# Designing an antibody Fv against a phage associated protein

The starting design is an antibody Fv that sits against a mostly helical surface of its target, a phage associated protein. Every structure and binding effect here is computed rather than measured.

Target: MNYIHFFSVELPDFMARNNQVAQTLGFGSERYWFWTVDAIAEICKKYHDDELVVKQFGLLFEWLEKQAEGVAQ

Starting design: VH: EVQLVQSGAEVKKPGASVKVSCKASGYTDTDYAIHWVRQAPGQGLEWIGYILPLFGKPTYARKFQGRVTMTADTSTSTVYMELSSLRSEDTAVYYCARGPKYTSQGLAYWGQGTLVTVSS VL: DVQVTQSPSSLSASVGDRVTITCRSSQSLQDNIGIDDLSWYLHKPGKAPQLLIYEASNRASGVPDRFSGSGSGTDFTLTISSLQPEDFATYYCQQSSKFRITFGQGTKVEIK

The two are predicted to dock like this:
């Protein structure tokens, strides 16, 4: 398991794609959340559901939910 | 094909708890949320909440907040719904359900239902 | 919470009749990309609910053409163009706006 690659390449790449999709689908929309959950699941499979990887995305997902609540009009 | 298979019927006394399981079979990449819905005799459908199995993260209907706990075991593709402090009005058929992708697409897949009877 | 209310609560009809059921929401169900988060279900005793219509007007897989959904925003309609014997059931509308679900109270369609 290469955690340095996960944190330095995989996770930043996910965040960049997430930002692009948020602009396209609307941050906090249902379609945005579908894309986000699906993308996270794909990465978790790639890392064989490694506990650290899954928990890191759990924290990130909670943070994104909080940001979406703060943006909701 | 996706199937949702629930645990068998339960008979409980008032004040007890019940835990119903829902096992997903048939692989799908689009299984993001498992919902729980119940129907008491002579009543309509009532949404209890959902869980995101990947994260073990539930959202509960306000009526059930504080009495319901949902958990997931991704290694067995099983989710659980536990309802505590049971009363006679909790007698119902409990269903797990999911949709193909977005919640706007509705709940296309349903478990067979679990009858929970609460009686003295 | 978003509330949905169905009309009528029950009706009696004969095979071949055109049946119309309405669902009214306390708030618009249209999302930020124009999709109405309204679904319709058929439910018979002893069986799991069956999805008929999603996103206001789309038929679910395997649902016959006699079922159609219409409306947008706050007012929605399920129409059965020619009622069949297997269509005697209770029908529910369901909203899923803001990631929460509410069902209507149900409309029971009985044979006359």
């Amino acid at each position: 398991m290469n955690y340095i690659h996960f944190f330095s390449v995989e996770l930043p790449d996910f965040m960049a794609r997430n930002n692009q999709v948020a602009q396209t689908l609307g941050f906090g929309s249902e379609r945005y959340w579908f894309w986000t959950v699906d993308a996270i699941a794909e990465i978790c499979k790639k890392y064989h559901d490694d506990e650290l990887v899954v928990k890191q995305f759990g924290l990130l997902f909670e943070w994104l939910e909080k940001q979406a609540e703060g943006v909701a009009q | 094909e996706v199937q949702l298979v629930q645990s068998g019927a339960e008979v409980k006394k008032p004040g007890a708890s019940v835990k119903v399981s829902c096992k997903a079979s048939g692989y799908t990449d689009t299984d993001y949320a498992i919902h729980w819905v119940r129907q008491a005799p002579g009543q309509g459908l009532e949404w209890i909440g959902y869980i995101l199995p990947l994260f073990g993260k539930p959202t509960y209907a306000r009526k059930f907040q504080g009495r319901v706990t949902m958990t997931a075991d991704t290694s067995t593709s099983t989710v659980y719904m536990e309802l505590s402090s049971l009363r006679s009005e909790d007698t119902a058929v409990y269903y797990c359900a999911r949709g193909p992708k977005y919640t706007s697409q509705g709940l296309a897949y349903w478990g067979q239902g679990t009858l929970v009877t609460v009686s003295s | 919470d978003v509330q949905v209310t169905q009309s009528p609560s029950s009706l009696s009809a004969s095979v071949g009749d055109r049946v119309t059921i309405t669902c009214r929401s306390s708030q618009s169900l249209q999302d930020n990309i124009g999709i109405d988060d309204l679904s319709w279900y058929l439910h018979k005793p002893g069986k799991a609910p069956q999805l008929l219509i999603y996103e206001a007007s789309n038929r679910a897989s395997g649902v016959p053409d006699r079922f159609s959904g219409s409306g947008s925003g706050t007012d929605f309609t399920l129409t059965i163009s020619s009622l069949q014997p297997e269509d005697f059931a209770t029908y529910y509308c369901q909203q899923s706006s803001k990631f929460r679900i509410t069902f209507g109270q149900g409309t029971k369609v009985e044979i006359k």

H: and L: mark the binder's heavy and light chains, target residues have no prefix, and numbering is sequential along each chain.

In CDR-H2, H:L52, H:L54 and H:F55 cover a patch including I40, A41, F57 and F61. H:Y32 lies against F34, V37 and D38, and L:F99 against W33. Salt bridges join H:D29 to K45, H:K57 to E65 and L:E55 to R31. Each mutant is built on and compared with the template, the best design so far.

## H:L54->W and H:F55->R

H:L54 touches A41, while H:F55 covers I40, F57, G58 and F61. What do tryptophan and arginine do here?

Prediction: Predicted affinity falls, and no reliable pose emerges. Arginine probably suits this hydrophobic patch poorly, though tryptophan's bulk may also matter.

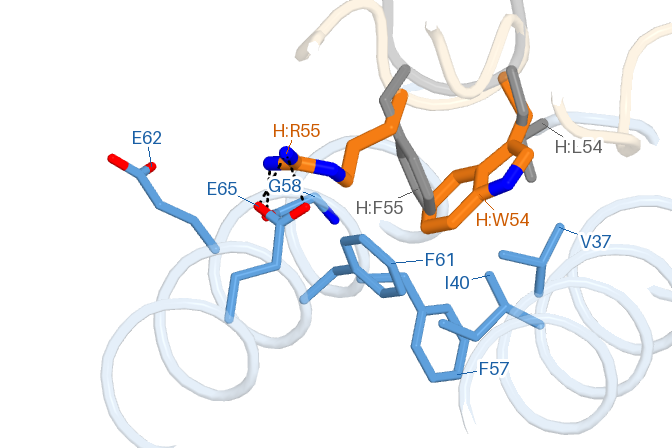
H:F55->R and H:L54->W near I40, F57 and F61, with old side chains gray, new ones orange and target residues blue. Here and below, any dashes link polar atoms that lie close in one sampled model; only those that persist from model to model count as bonds in the text.

## H:L54->T, H:Y102->R and L:N32->R

H:L54 meets A41, H:Y102 has no stable contact, and L:N32 grazes L25 and G26. How do a threonine and two arginines fare?

Prediction: Computed affinity falls. The binder cannot be placed with confidence, so the cause stays open.

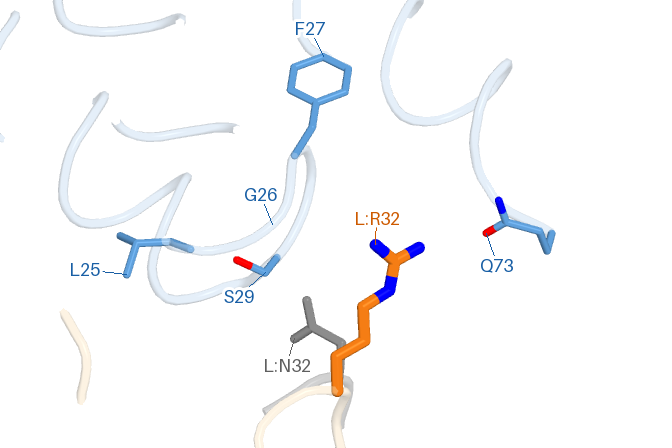
L:N32->R near L25, G26 and F27, overlaid on the template's pose.

## H:F55->L and H:Y102->G

H:F55 covers the patch around F57, whereas H:Y102 lacks a steady partner. What follows when both rings go?

Prediction: Predicted affinity rises, and this mutant becomes the template. H:L55 keeps the same partners, H:G102 brushes D38, and H:Y50 and H:T59 gain hydrogen bonds to E65. Leucine appears sufficient for the patch, but the two effects are not separated here.

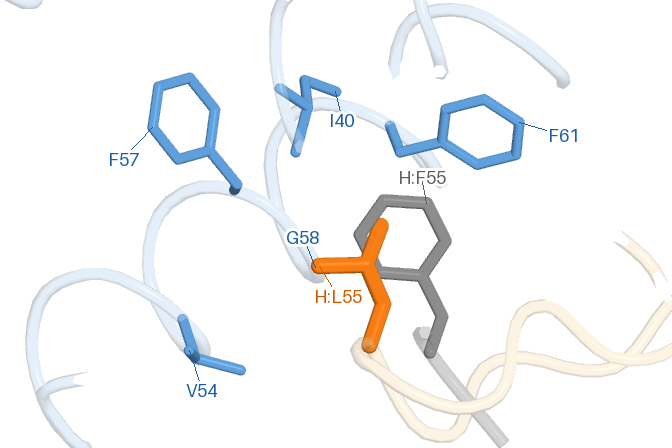
H:F55->L beside I40, F57, G58 and F61.

## H:Y50->L, H:L52->D and L:D31->E

H:Y50 hydrogen-bonds to E65, H:L52 rests on V37 and F61, and L:D31 forms a salt bridge with R31. What does replacing them do?

Prediction: Modelled affinity falls sharply, with no dependable pose. Burying aspartate against hydrophobic residues and losing the tyrosine hydroxyl are both plausible costs.

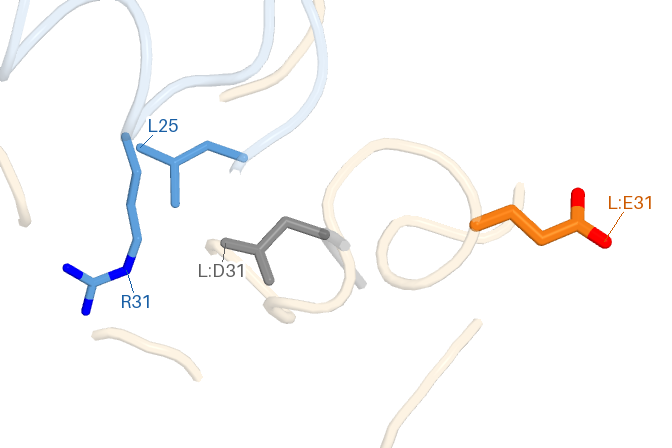
L:D31->E near L25 and R31, overlaid on the template's pose.

## L:N32->M and L:I35->E

L:N32 lies against L25, and L:I35 against R31. How do methionine and glutamate compare?

Prediction: There is a large fall in predicted affinity. Glutamate could in principle pair with R31, but the pose is too uncertain to tell. Losing isoleucine's packing may contribute.

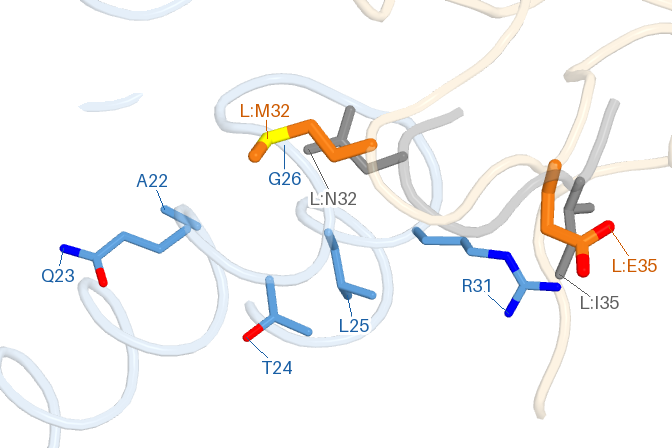
L:N32->M and L:I35->E near L25, G26 and R31.

## H:S104->L

H:S104 in CDR-H3 touches E30 and F34. What happens with a larger, nonpolar side chain?

Prediction: Predicted affinity rises greatly, making this the template. H:L104 keeps both partners and adds R31. It probably buries more surface against the F34 ring and the aliphatic part of R31.

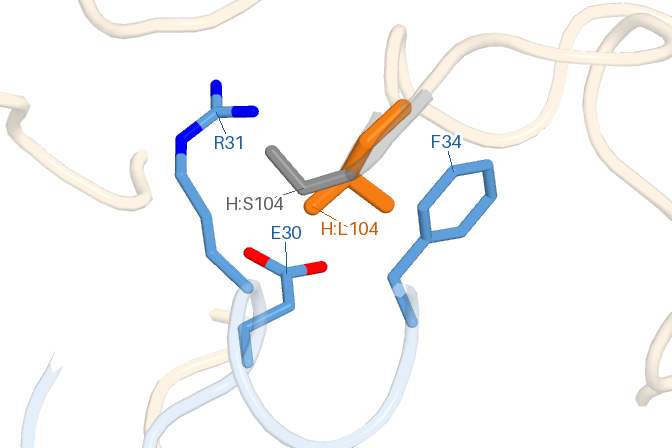
H:S104->L beside E30, R31 and F34.

## H:K57->Y and L:F99->L

H:K57 touches F61 and E62 and forms a salt bridge with E65, while L:F99 meets E30 and W33. Which way does this pair go?

Prediction: Expected affinity falls steeply. H:Y57 keeps the packing but trades the salt bridge for a hydrogen bond, and L:L99 touches W33 and F61. The lost charge, the lost phenyl ring or both may be responsible.

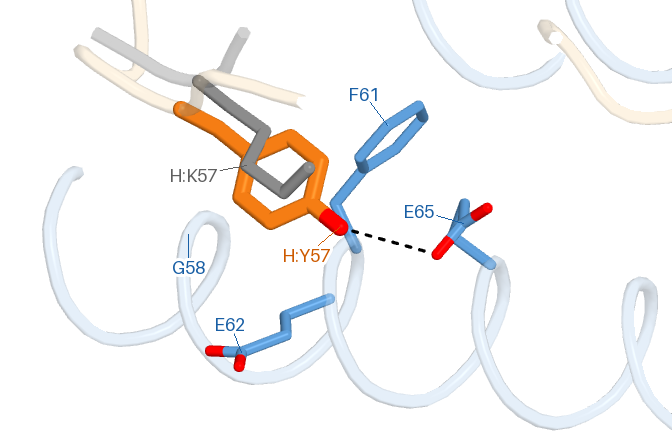
H:K57->Y beside F61, E62 and E65.

## L:I35->E and L:D37->N

L:I35 leans on R31, and L:D37 sits against the like-charged E30. What comes of relocating the negative charge?

Prediction: Predicted affinity falls heavily, leaving the pose unresolved. Both mutants with L:I35->E fare badly, which casts suspicion on it, although neither tests it alone.

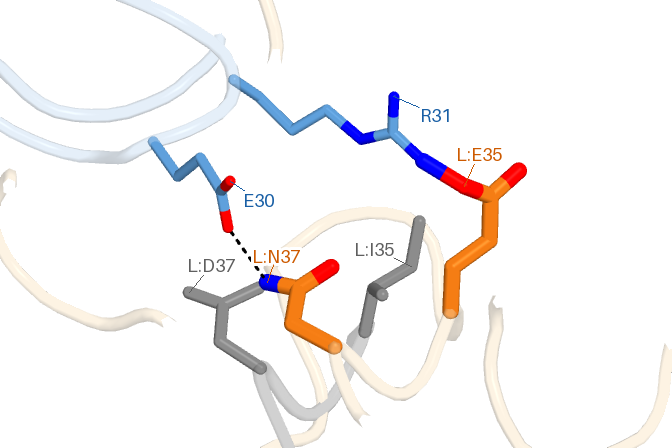
L:D37->N and L:I35->E near E30 and R31.

## H:G102->Y

H:G102 now only grazes F34. Does restoring the original tyrosine matter?

Prediction: It brings a large fall in computed affinity. Tyrosine also just grazes F34, so contacts do not explain this. Glycine may allow a favorable loop shape, and may have contributed to the earlier gain alongside H:F55->L.

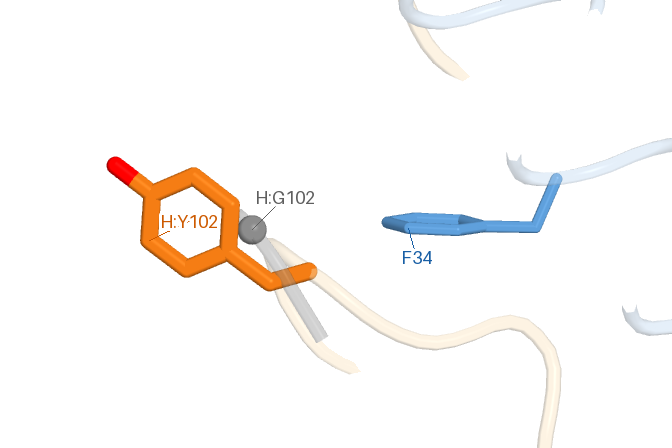
H:G102->Y beside F34.

## H:Y50->S, H:L54->K and L:D37->I

H:Y50 hydrogen-bonds to E65, H:L54 covers A41 and C44, and L:D37 abuts E30. What is the net effect of changing all three?

Prediction: Predicted affinity falls sharply. H:K54 gains a salt bridge with D49 and L:I37 touches E30, but H:S50 has no stable contact and H:T59 loses its bond to E65. These losses, with the lost leucine packing, may outweigh the new bridge.

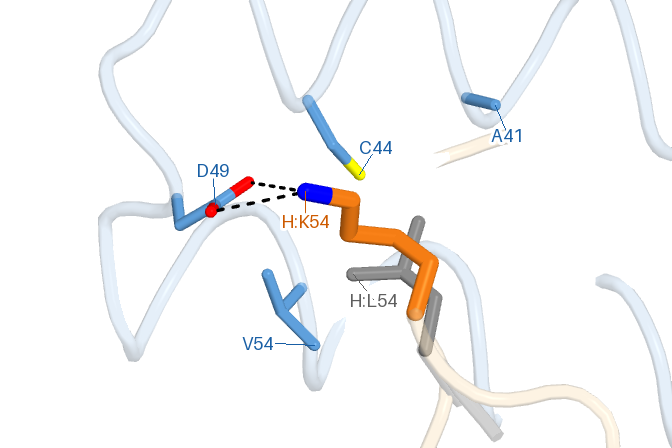
H:L54->K near A41, C44 and D49.

## H:D31->I and H:L52->K

H:D31 touches A41 close to the like-charged D38, and H:L52 rests on V37 and F61. How do isoleucine and lysine fare?

Prediction: Modelled affinity falls a long way, and no trustworthy pose is found. Mutants with either charge at H:52 do badly, suggesting a need for a nonpolar residue, though both carry other mutations.

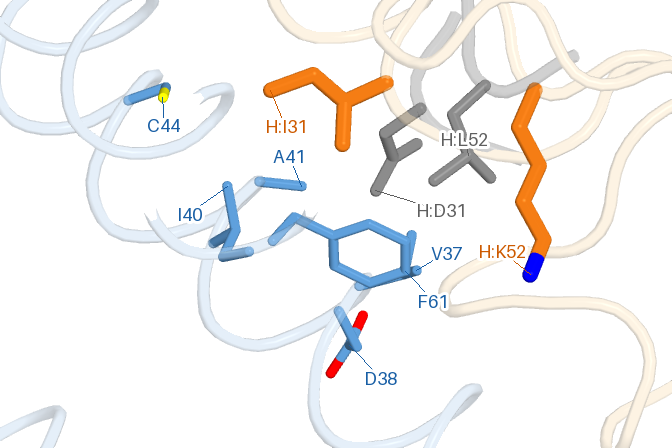
H:D31->I and H:L52->K near V37, D38, A41 and F61.

## H:G99->N, H:Q105->N and L:I101->L

None of these residues steadily touches the target. Does changing them make a difference?

Prediction: Predicted affinity rises, and all three mutations join the template. H:N105 meets E30 as H:L104 leaves it. H:A33 and H:Y50 now contact W33, the tyrosine also through a hydrogen bond. The loops may settle better around W33, but no single mutation can be credited.

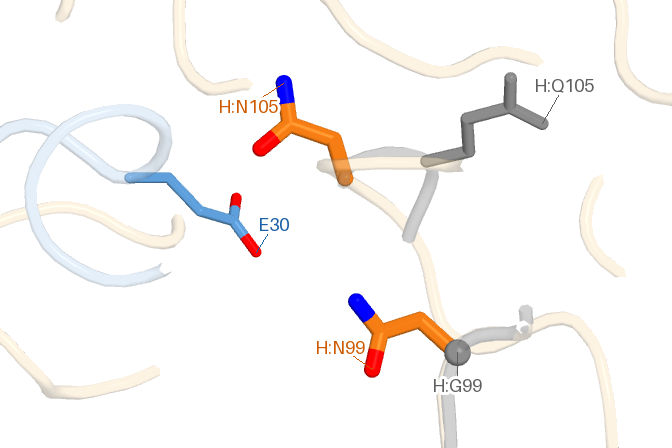
H:Q105->N and H:G99->N with E30, the old binder overlaid on the new pose.

## H:G106->Y

H:G106 lightly brushes E30. What does adding a ring do?

Prediction: Computed affinity falls steeply. Tyrosine hardly reaches E30 either, and despite new contacts elsewhere, H:A33 and H:Y50 lose W33. Its bulk probably disturbs the arrangement of the loops.

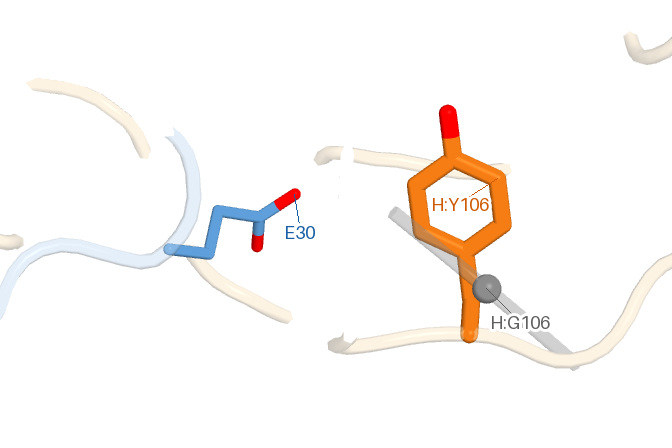
H:G106->Y beside E30.

## H:A33->I, L:I33->L and L:F99->M

H:A33 touches W33, L:I33 touches L25, and L:F99 nestles among G28, Y32, W33, F61, L64, E65 and A68. How do these nonpolar swaps compare?

Prediction: Predicted affinity falls. The pose shifts, with H:I33 on F34, L:L33 still on L25, and L:M99 on E30, W33 and F34. H:Y50 and H:L52 lose W33. Poorer packing around that tryptophan is a likely cost.

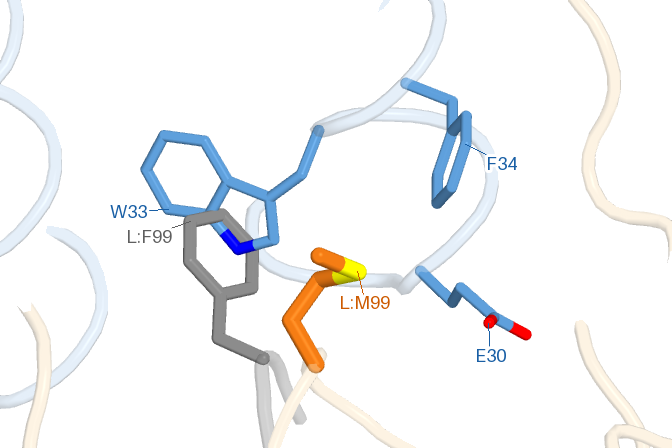
L:F99->M near E30, W33 and F34, the old binder overlaid on the new pose.

## H:I34->M, L:I33->L and L:F99->M

H:I34 has no steady partner, L:I33 meets L25, and L:F99 fills the pocket beside W33. What does this combination do?

Prediction: Expected affinity falls. L:L33 keeps L25 and H:M34 stays without a partner, but L:M99 retains only W33, which H:A33 and H:Y50 lose. New salt bridges to R31 apparently do not compensate. Methionine may fill the pocket poorly, though it is never tested alone.

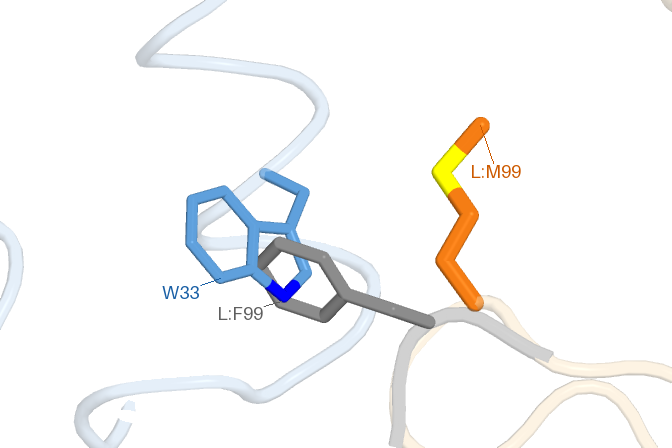
L:F99->M beside W33, the old binder overlaid on the new pose.

## The final design

The best design carries H:F55->L, H:G99->N, H:Y102->G, H:S104->L, H:Q105->N and L:I101->L. Its predicted affinity is far above that of the start, and its interface is modelled with confidence.

Final design: VH: EVQLVQSGAEVKKPGASVKVSCKASGYTDTDYAIHWVRQAPGQGLEWIGYILPLLGKPTYARKFQGRVTMTADTSTSTVYMELSSLRSEDTAVYYCARNPKGTLNGLAYWGQGTLVTVSS VL: DVQVTQSPSSLSASVGDRVTITCRSSQSLQDNIGIDDLSWYLHKPGKAPQLLIYEASNRASGVPDRFSGSGSGTDFTLTISSLQPEDFATYYCQQSSKFRLTFGQGTKVEIK

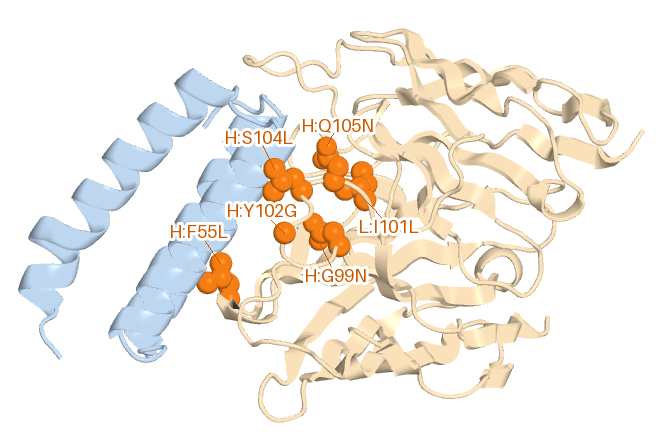
The final complex, with the target pale blue, the binder pale orange and mutated side chains as orange spheres.

## What this target wants from a binder

The predictions favor a hydrophobic center: leucines at H:52, H:54 and H:55 over V37, I40, A41, F57 and F61, and aromatic rings at H:50 and L:99 around W33. Single mutations give the firmest evidence, supporting leucine at H:104 against R31 and F34, and glycine over tyrosine at H:102 and H:106.

Around this center, the favored model pairs H:K57, H:R62 and L:R100 with the acidic stretch of E62, E65 and E69, and L:E55 with R31. L:N32 hydrogen-bonds to the backbone of Q23 and L25.

Less certainly, since these mutations come in combinations, the predictions argue against charges at H:52, H:54, H:55 or L:35, and against replacing H:Y50 or L:F99. They favor keeping close packing over trading it for an extra salt bridge.